The target is the 3-isopropylmalate dehydratase small subunit from Burkholderiales.

Target sequence: MEKLVKLNAVAVPLPIDNLDTDQIMPKQFLRGVDKSGLAKGTFFNLRCYPDGTRRPDCVFNKPGYEKAGIIVSSPNFGCGSSREHAVWGLMQIGIRAVIAPSFGEIFYSNCFNNGLLAAKVSREDGEAILEAVSGGKPVSLTIDVASRTISDGSREWPFELSDRHREMLLEGLDMVGSTLKDLDKIQAFRRQHEAAFPWMAGLAGKAKERLEREG

Starting minibinder: SYVRELFRFTVKTAKKLLKKQKKNKKKAEYLMEFIDEQEFLLDSSESDSKEEQKKLIHLIDYIEYKTHKILHN

This is the structural model for those sequences.
Amino acid sequence: MEKLVKLNAVAVPLPIDNLDTDQIMPKQFLRGVDKSGLAKGTFFNLRCYPDGTRRPDCVFNKPGYEKAGIIVSSPNFGCGSSREHAVWGLMQIGIRAVIAPSFGEIFYSNCFNNGLLAAKVSREDGEAILEAVSGGKPVSLTIDVASRTISDGSREWPFELSDRHREMLLEGLDMVGSTLKDLDKIQAFRRQHEAAFPWMAGLAGKAKERLEREG
Amino acid sequence: SYVRELFRFTVKTAKKLLKKQKKNKKKAEYLMEFIDEQEFLLDSSESDSKEEQKKLIHLIDYIEYKTHKILHN
């Protein structure tokens, strides 16, 4: 997975409270099982009329925003029932970070598991950042994951990021990947544990053997 | 599913033991944060594919290993 250490990109303002996963990725775009082809569905109802023609007043359709890498939004971004498709769609249109005062919990976890930064800021700082990028002309922000800071070149704002999520982004690891440095030790422990407690091998061991044979 | 039930049992057992930890409290809290996030994602998903089952079996092994290491160091 691609590392995220420092991001400099055009920020697109989306000052919409409770922007839910249906708005990010409408259900009609969830039919495929693979990750490809989600770009056209991402924010479809904001970007297009029902007949598929572009809405000229949507910020994503304006010059300078088509390559935006950062969304600056409002509280509860990504709320509602969430599948990873919303995160995948955002990444397919080039988004690597979302700045907001709060996030839907499932969406928040799925972001880090896919290498998308969900940068949680105070309400006051979120309003200031929105103002900085909403002047009608594209503005770039710099986000430093290591220092947990956002900058527009003249001002700097902190964001919340746990040590574990920070490590995942800096190293380009999903949650399973973060465990793999210990893989040899895990496997050695399992062999030792099964030798000492043979009854445990019956349940988990049989499940593993079945999956490995079939796959 | 059987693997999902085994994972839930592993999580419950590990958290019970880690909450009592005094010597390695910070390491226990770090592992519990990881465990809580995995449990949350599992409860939010209905997937039971072979890939999801392999992932859960690996996570079971990881949690058991790390819990044992924290309890015995």

All structures and outcomes here are computed predictions, and none has been tested by experiment.

## Variant 1: L59F

In this binder, L59F is predicted to boost binding. On helix 3, the leucine makes no lasting contact with the target, whereas the phenylalanine rests against target residues M175, V176 and T179. Binder K66 also gains a salt bridge to target D182, while binder Y2 loses its hold on target L203. Covering a largely nonpolar patch may help, though the gain need not come from the ring's own contacts. This variant becomes the running best.

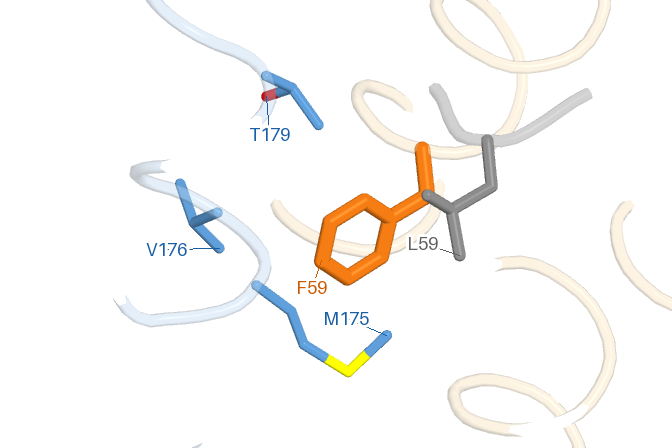
L59F, with the old side chain in gray, the new one in orange, and target M175, V176 and T179 in blue. The close-ups each come from a single predicted structure, whose polar contacts are dashed; the text goes by what most predictions agree on, which may be fewer bonds.

## Variant 2: F34W

With F34W, predicted binding suffers badly. The helix 2 phenylalanine lies against target R164, M175 and T179. Tryptophan adds a hydrogen bond to target S178 but gives up M175, and binder F59 loses target T179. The larger ring probably disturbs the packing that these binder positions share. F34 stays.

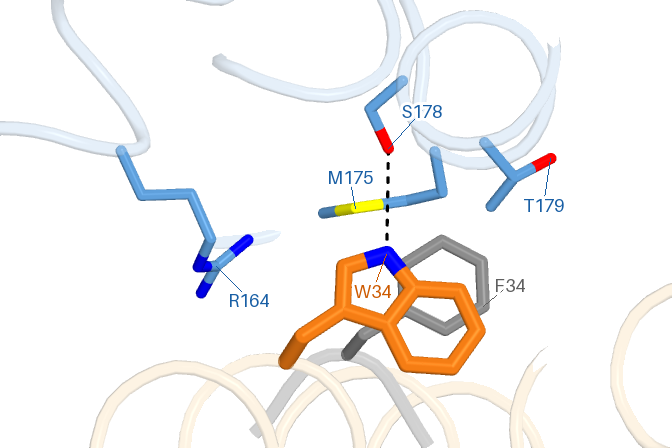
F34W beside target R164, M175, S178 and T179.

## Variant 3: D61E

D61E is expected to leave the binder holding the target about as tightly. The helix 3 aspartate forms salt bridges with target R190 and K208, while the longer glutamate merely leans on R190. Keeping a charge thus need not keep its pairings, although the contacts do not explain why the loss costs so little. The mutation is not kept.

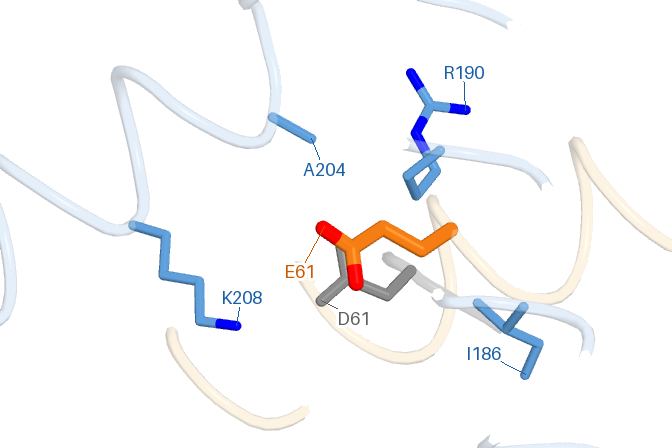
D61E among target I186, R190, A204 and K208.

## Variant 4: V3A

In this binder, V3A does not appreciably alter predicted binding. The helix 1 valine only grazes target L211, and alanine makes no persistent contact, so there seems to be little to lose. The running best is unchanged.

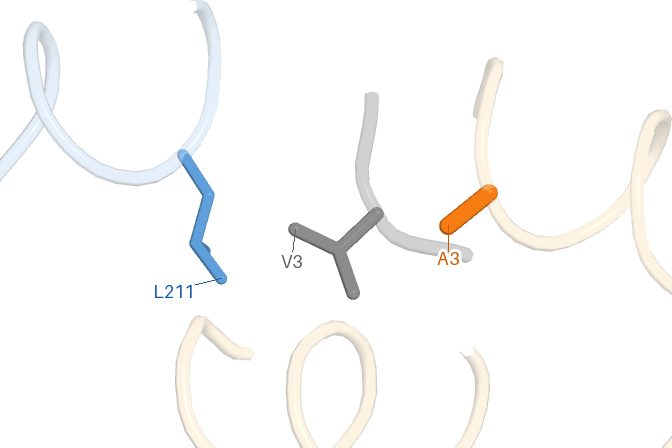
V3A with target L211.

## Variant 5: L6Q

As for L6Q, modelled binding improves. The helix 1 leucine touches target A204, and the glutamine sits against neighbouring L203 instead. The new amide makes no hydrogen bond to the target, so the contacts offer no clear reason for the gain. L6Q joins L59F in the running best.

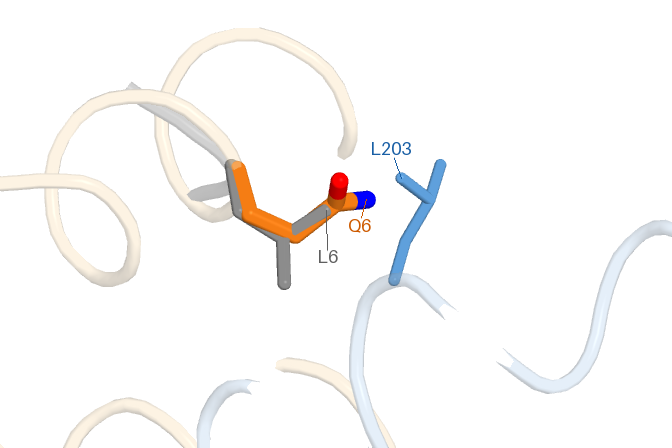
L6Q near target L203, with the old binder laid onto the new pose.

## Variant 6: F59I

By prediction, F59I leaves the binder attached about as tightly. Phenylalanine spans target M175, V176 and T179, but isoleucine reaches only V176. Meanwhile binder F34, E37 and L41 pick up target M175, H165 and N110, respectively, and binder S44 leaves target I106. The gains along helix 2 may offset the missing ring. F59 is retained.

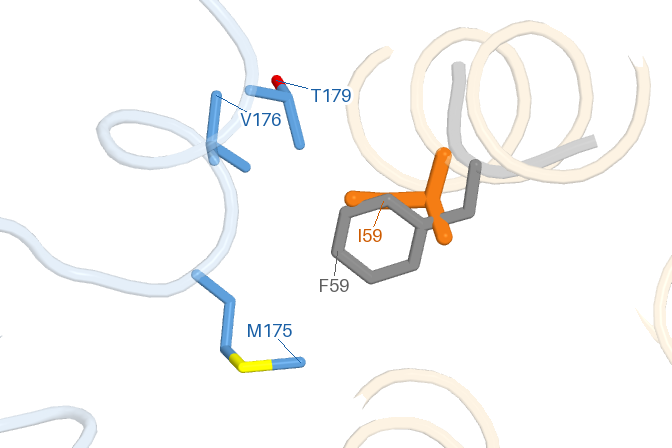
F59I beside target M175, V176 and T179.

## Variant 7: Q53Y

In this binder, Q53Y reduces computed binding. The helix 3 glutamine has no stable partner on the target, and the tyrosine reaches target L211. Elsewhere, binder Y2 meets target A207, and target M175 gains binder F34 but loses binder L41. These mixed changes do not explain the decline, but they show that a new contact need not be a benefit. The mutation is dropped.

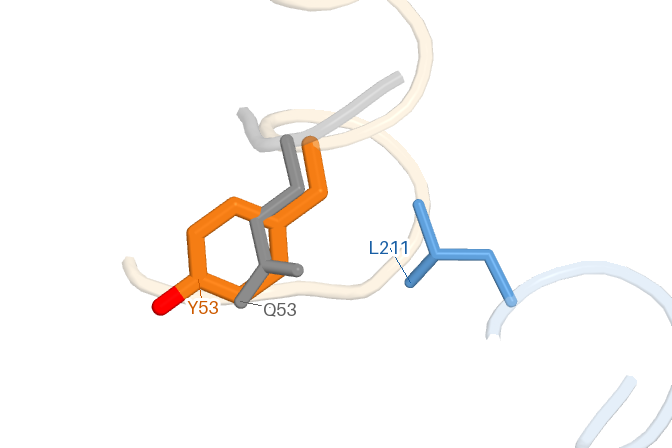
Q53Y with target L211.

## Variant 8: F40I

With F40I, predicted binding improves. At this helix 2 position, both side chains lie against target E105 and I106. The differences arise nearby: binder F34 gains target M175, binder E37 settles against target H165, and binder L41 moves from target M175 to N110. A smaller, still nonpolar side chain plausibly lets the helix seat better. F40I is carried forward with L6Q and L59F.

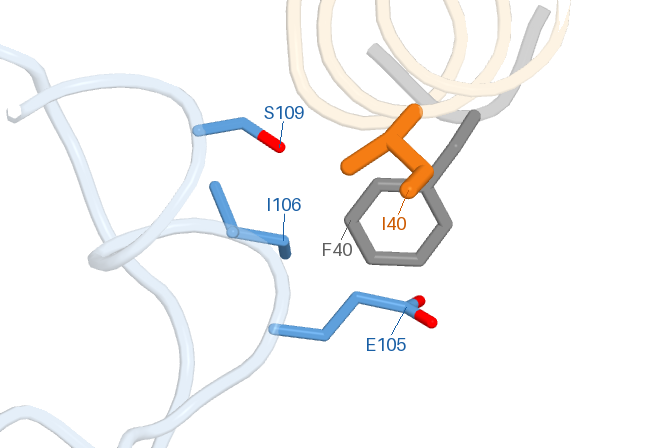
F40I beside target E105, I106 and S109.

## Variant 9: K50D

K50D is expected to leave binding about as tight as before. The helix 3 lysine makes no consistent contact in the running best. Aspartate touches target L211, and binder Q53 gains a hydrogen bond to target R210. A carboxylate has little to offer a leucine, which may be why the charge reversal brings no advantage. K50 stays.

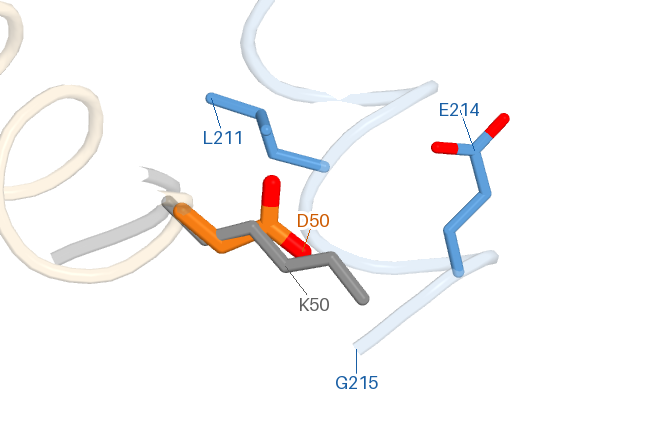
K50D with target L211, E214 and G215.

## Variant 10: F59L

In this binder, the reversion F59L is predicted to reduce binding. Leucine keeps target V176 but loses M175 and T179, and the binder shifts on the target. Binder Y30 and E33 lose their hydrogen bonds to target E167 and S162, though binder E46 gains a salt bridge to target R83. Isoleucine also reaches only V176, yet is tolerated in an earlier background, so side-chain shape or the shift may matter more than the ring itself. F59 remains.

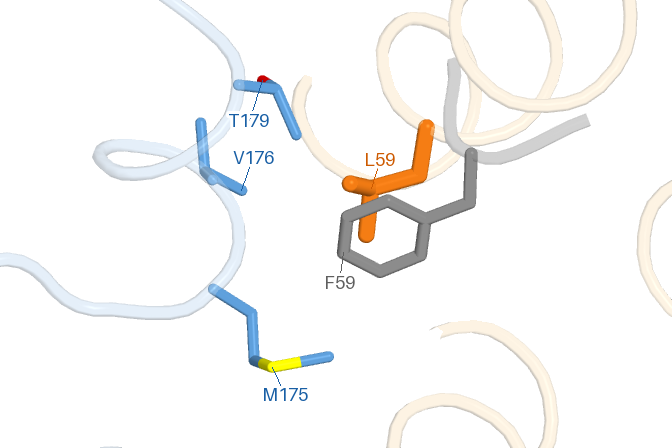
F59L beside target M175, V176 and T179.

## Variant 11: I40E

In the case of I40E, modelled binding suffers. Glutamate preserves the isoleucine's contacts with target E105 and I106 and adds a hydrogen bond to target S109, but it brings a negative charge close to that of E105. Binder L41 also loses target N110 and N113. Repulsion and lost packing likely outweigh the new bond, and I40 is retained.

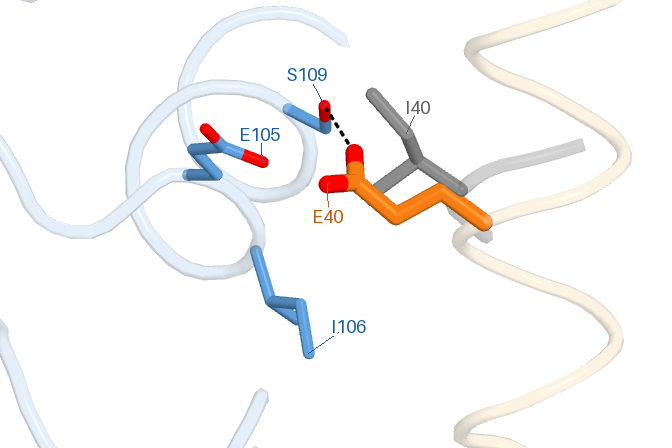
I40E next to target E105, I106 and S109.

## Variant 12: E33D

E33D is expected to leave the binder holding the target less tightly. The helix 2 glutamate hydrogen-bonds to target S162 and lies along target R164, forming a salt bridge with it. Aspartate keeps the bridge and adds a backbone hydrogen bond with R164, but loses the packing and the S162 bond. Reach therefore appears to matter even when charge is conserved. E33 stays.

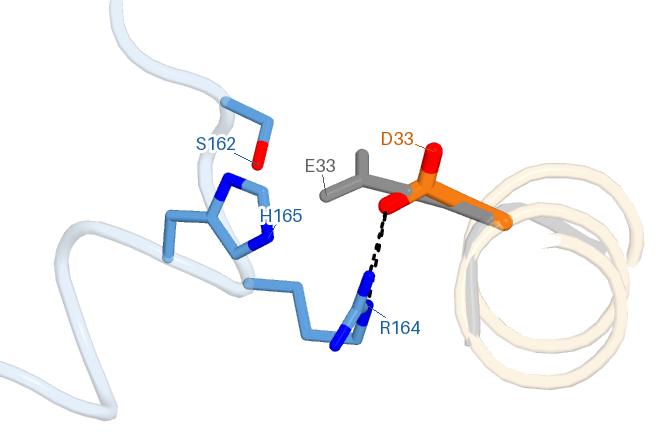
E33D with target S162, R164 and H165.

## Variant 13: E37Y

In this binder, E37Y sharply reduces predicted binding. On helix 2, the glutamate hydrogen-bonds to target S109 and H165, pairs with the charge of target R164 and touches target M175. Tyrosine rests on S109 and M175 with none of those polar bonds, and binder L41 loses target N110 and N113. A bulky neutral ring apparently cannot replace the carboxylate in this network. The mutation is discarded.

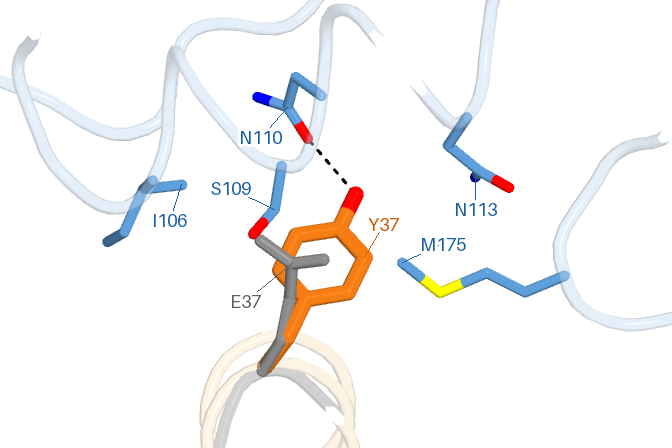
E37Y among target I106, S109, N110, N113 and M175, with the old binder laid onto the new pose.

## Variant 14: Q53I

As for Q53I, computed binding is essentially unaffected. Unlike the glutamine, isoleucine touches target L211. Tyrosine reaches the same residue and fares worse than glutamine, so this contact alone seems not to decide the outcome. The running best keeps Q53.

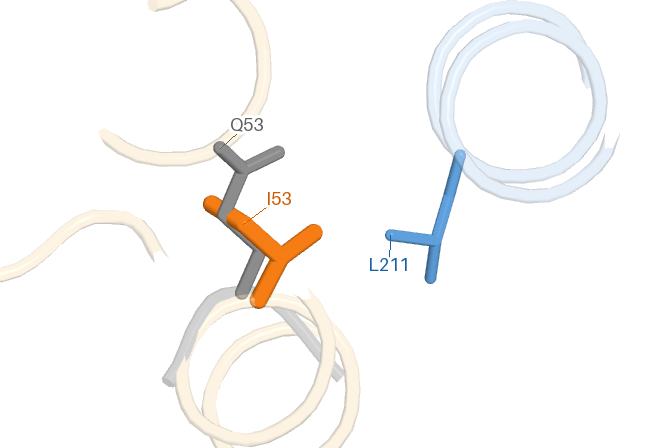
Q53I with target L211.

## Variant 15: E37R

By prediction, E37R leaves the binder attached far less tightly. Arginine forms a salt bridge with target E105 and lies against target Y108, H165 and M175, but the glutamate's bonds to target S109, H165 and R164 are gone. The binder shifts, and its E33 also loses the salt bridge to R164. As with tyrosine, losing the carboxylate is the likely cause, perhaps compounded by positive charge near R164. E37 is retained.

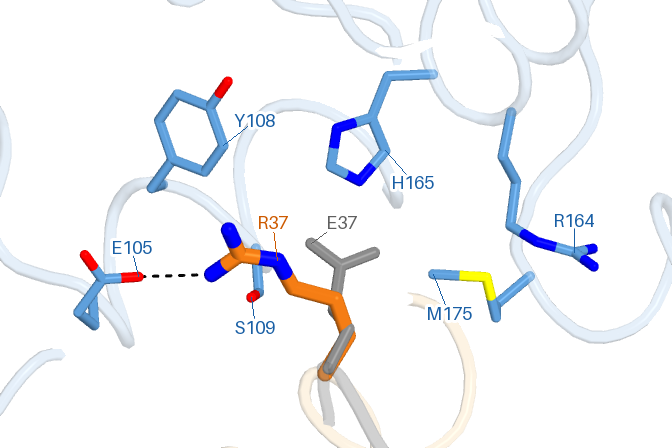
E37R among target E105, Y108, S109, R164, H165 and M175.

## What the target wants

The overall best design carries L6Q, F40I and L59F. It is predicted to bind far better than the starting design, and its interface is modelled with confidence.

Final sequence: SYVREQFRFTVKTAKKLLKKQKKNKKKAEYLMEFIDEQEILLDSSESDSKEEQKKLIHFIDYIEYKTHKILHN

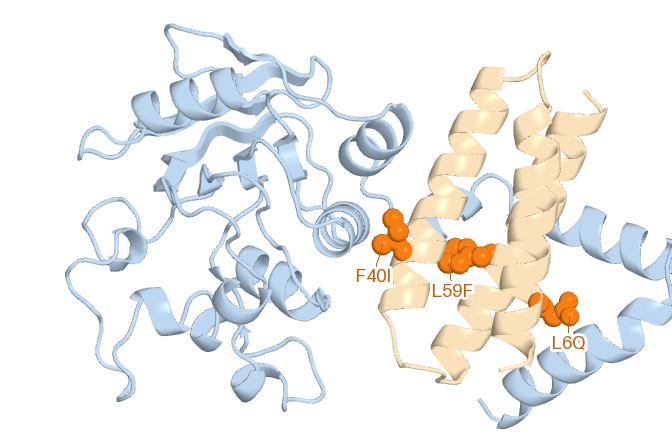
The whole final complex, with the target in pale blue, the binder in pale orange, and the side chains changed by L6Q, F40I and L59F as orange spheres.

On binder helix 2, the predictions favor glutamate at position 37, bonding to target S109, H165 and R164, and at position 33, reaching target S162 and R164. They favor phenylalanine at 34, against target R164, M175 and T179, and a compact nonpolar residue such as isoleucine at 40, over target E105 and I106.

On helix 3, they favor phenylalanine over leucine at 59, facing target M175, V176 and T179, with isoleucine comparable where tried. Binder H58, Y62, Y65, K66 and H68 extend the interface along target residues 179 to 189, although their preferences are untested. On helix 1, glutamine is favored over leucine at 6, for unclear reasons. The mutations tried at binder positions 3, 50 and 61 make little difference.

The predictions argue against tyrosine at binder position 53, a shorter acid at 33 and a negative charge at 40. Most strongly, they argue against enlarging F34 to tryptophan or trading the carboxylate of E37 for an aromatic or positive side chain.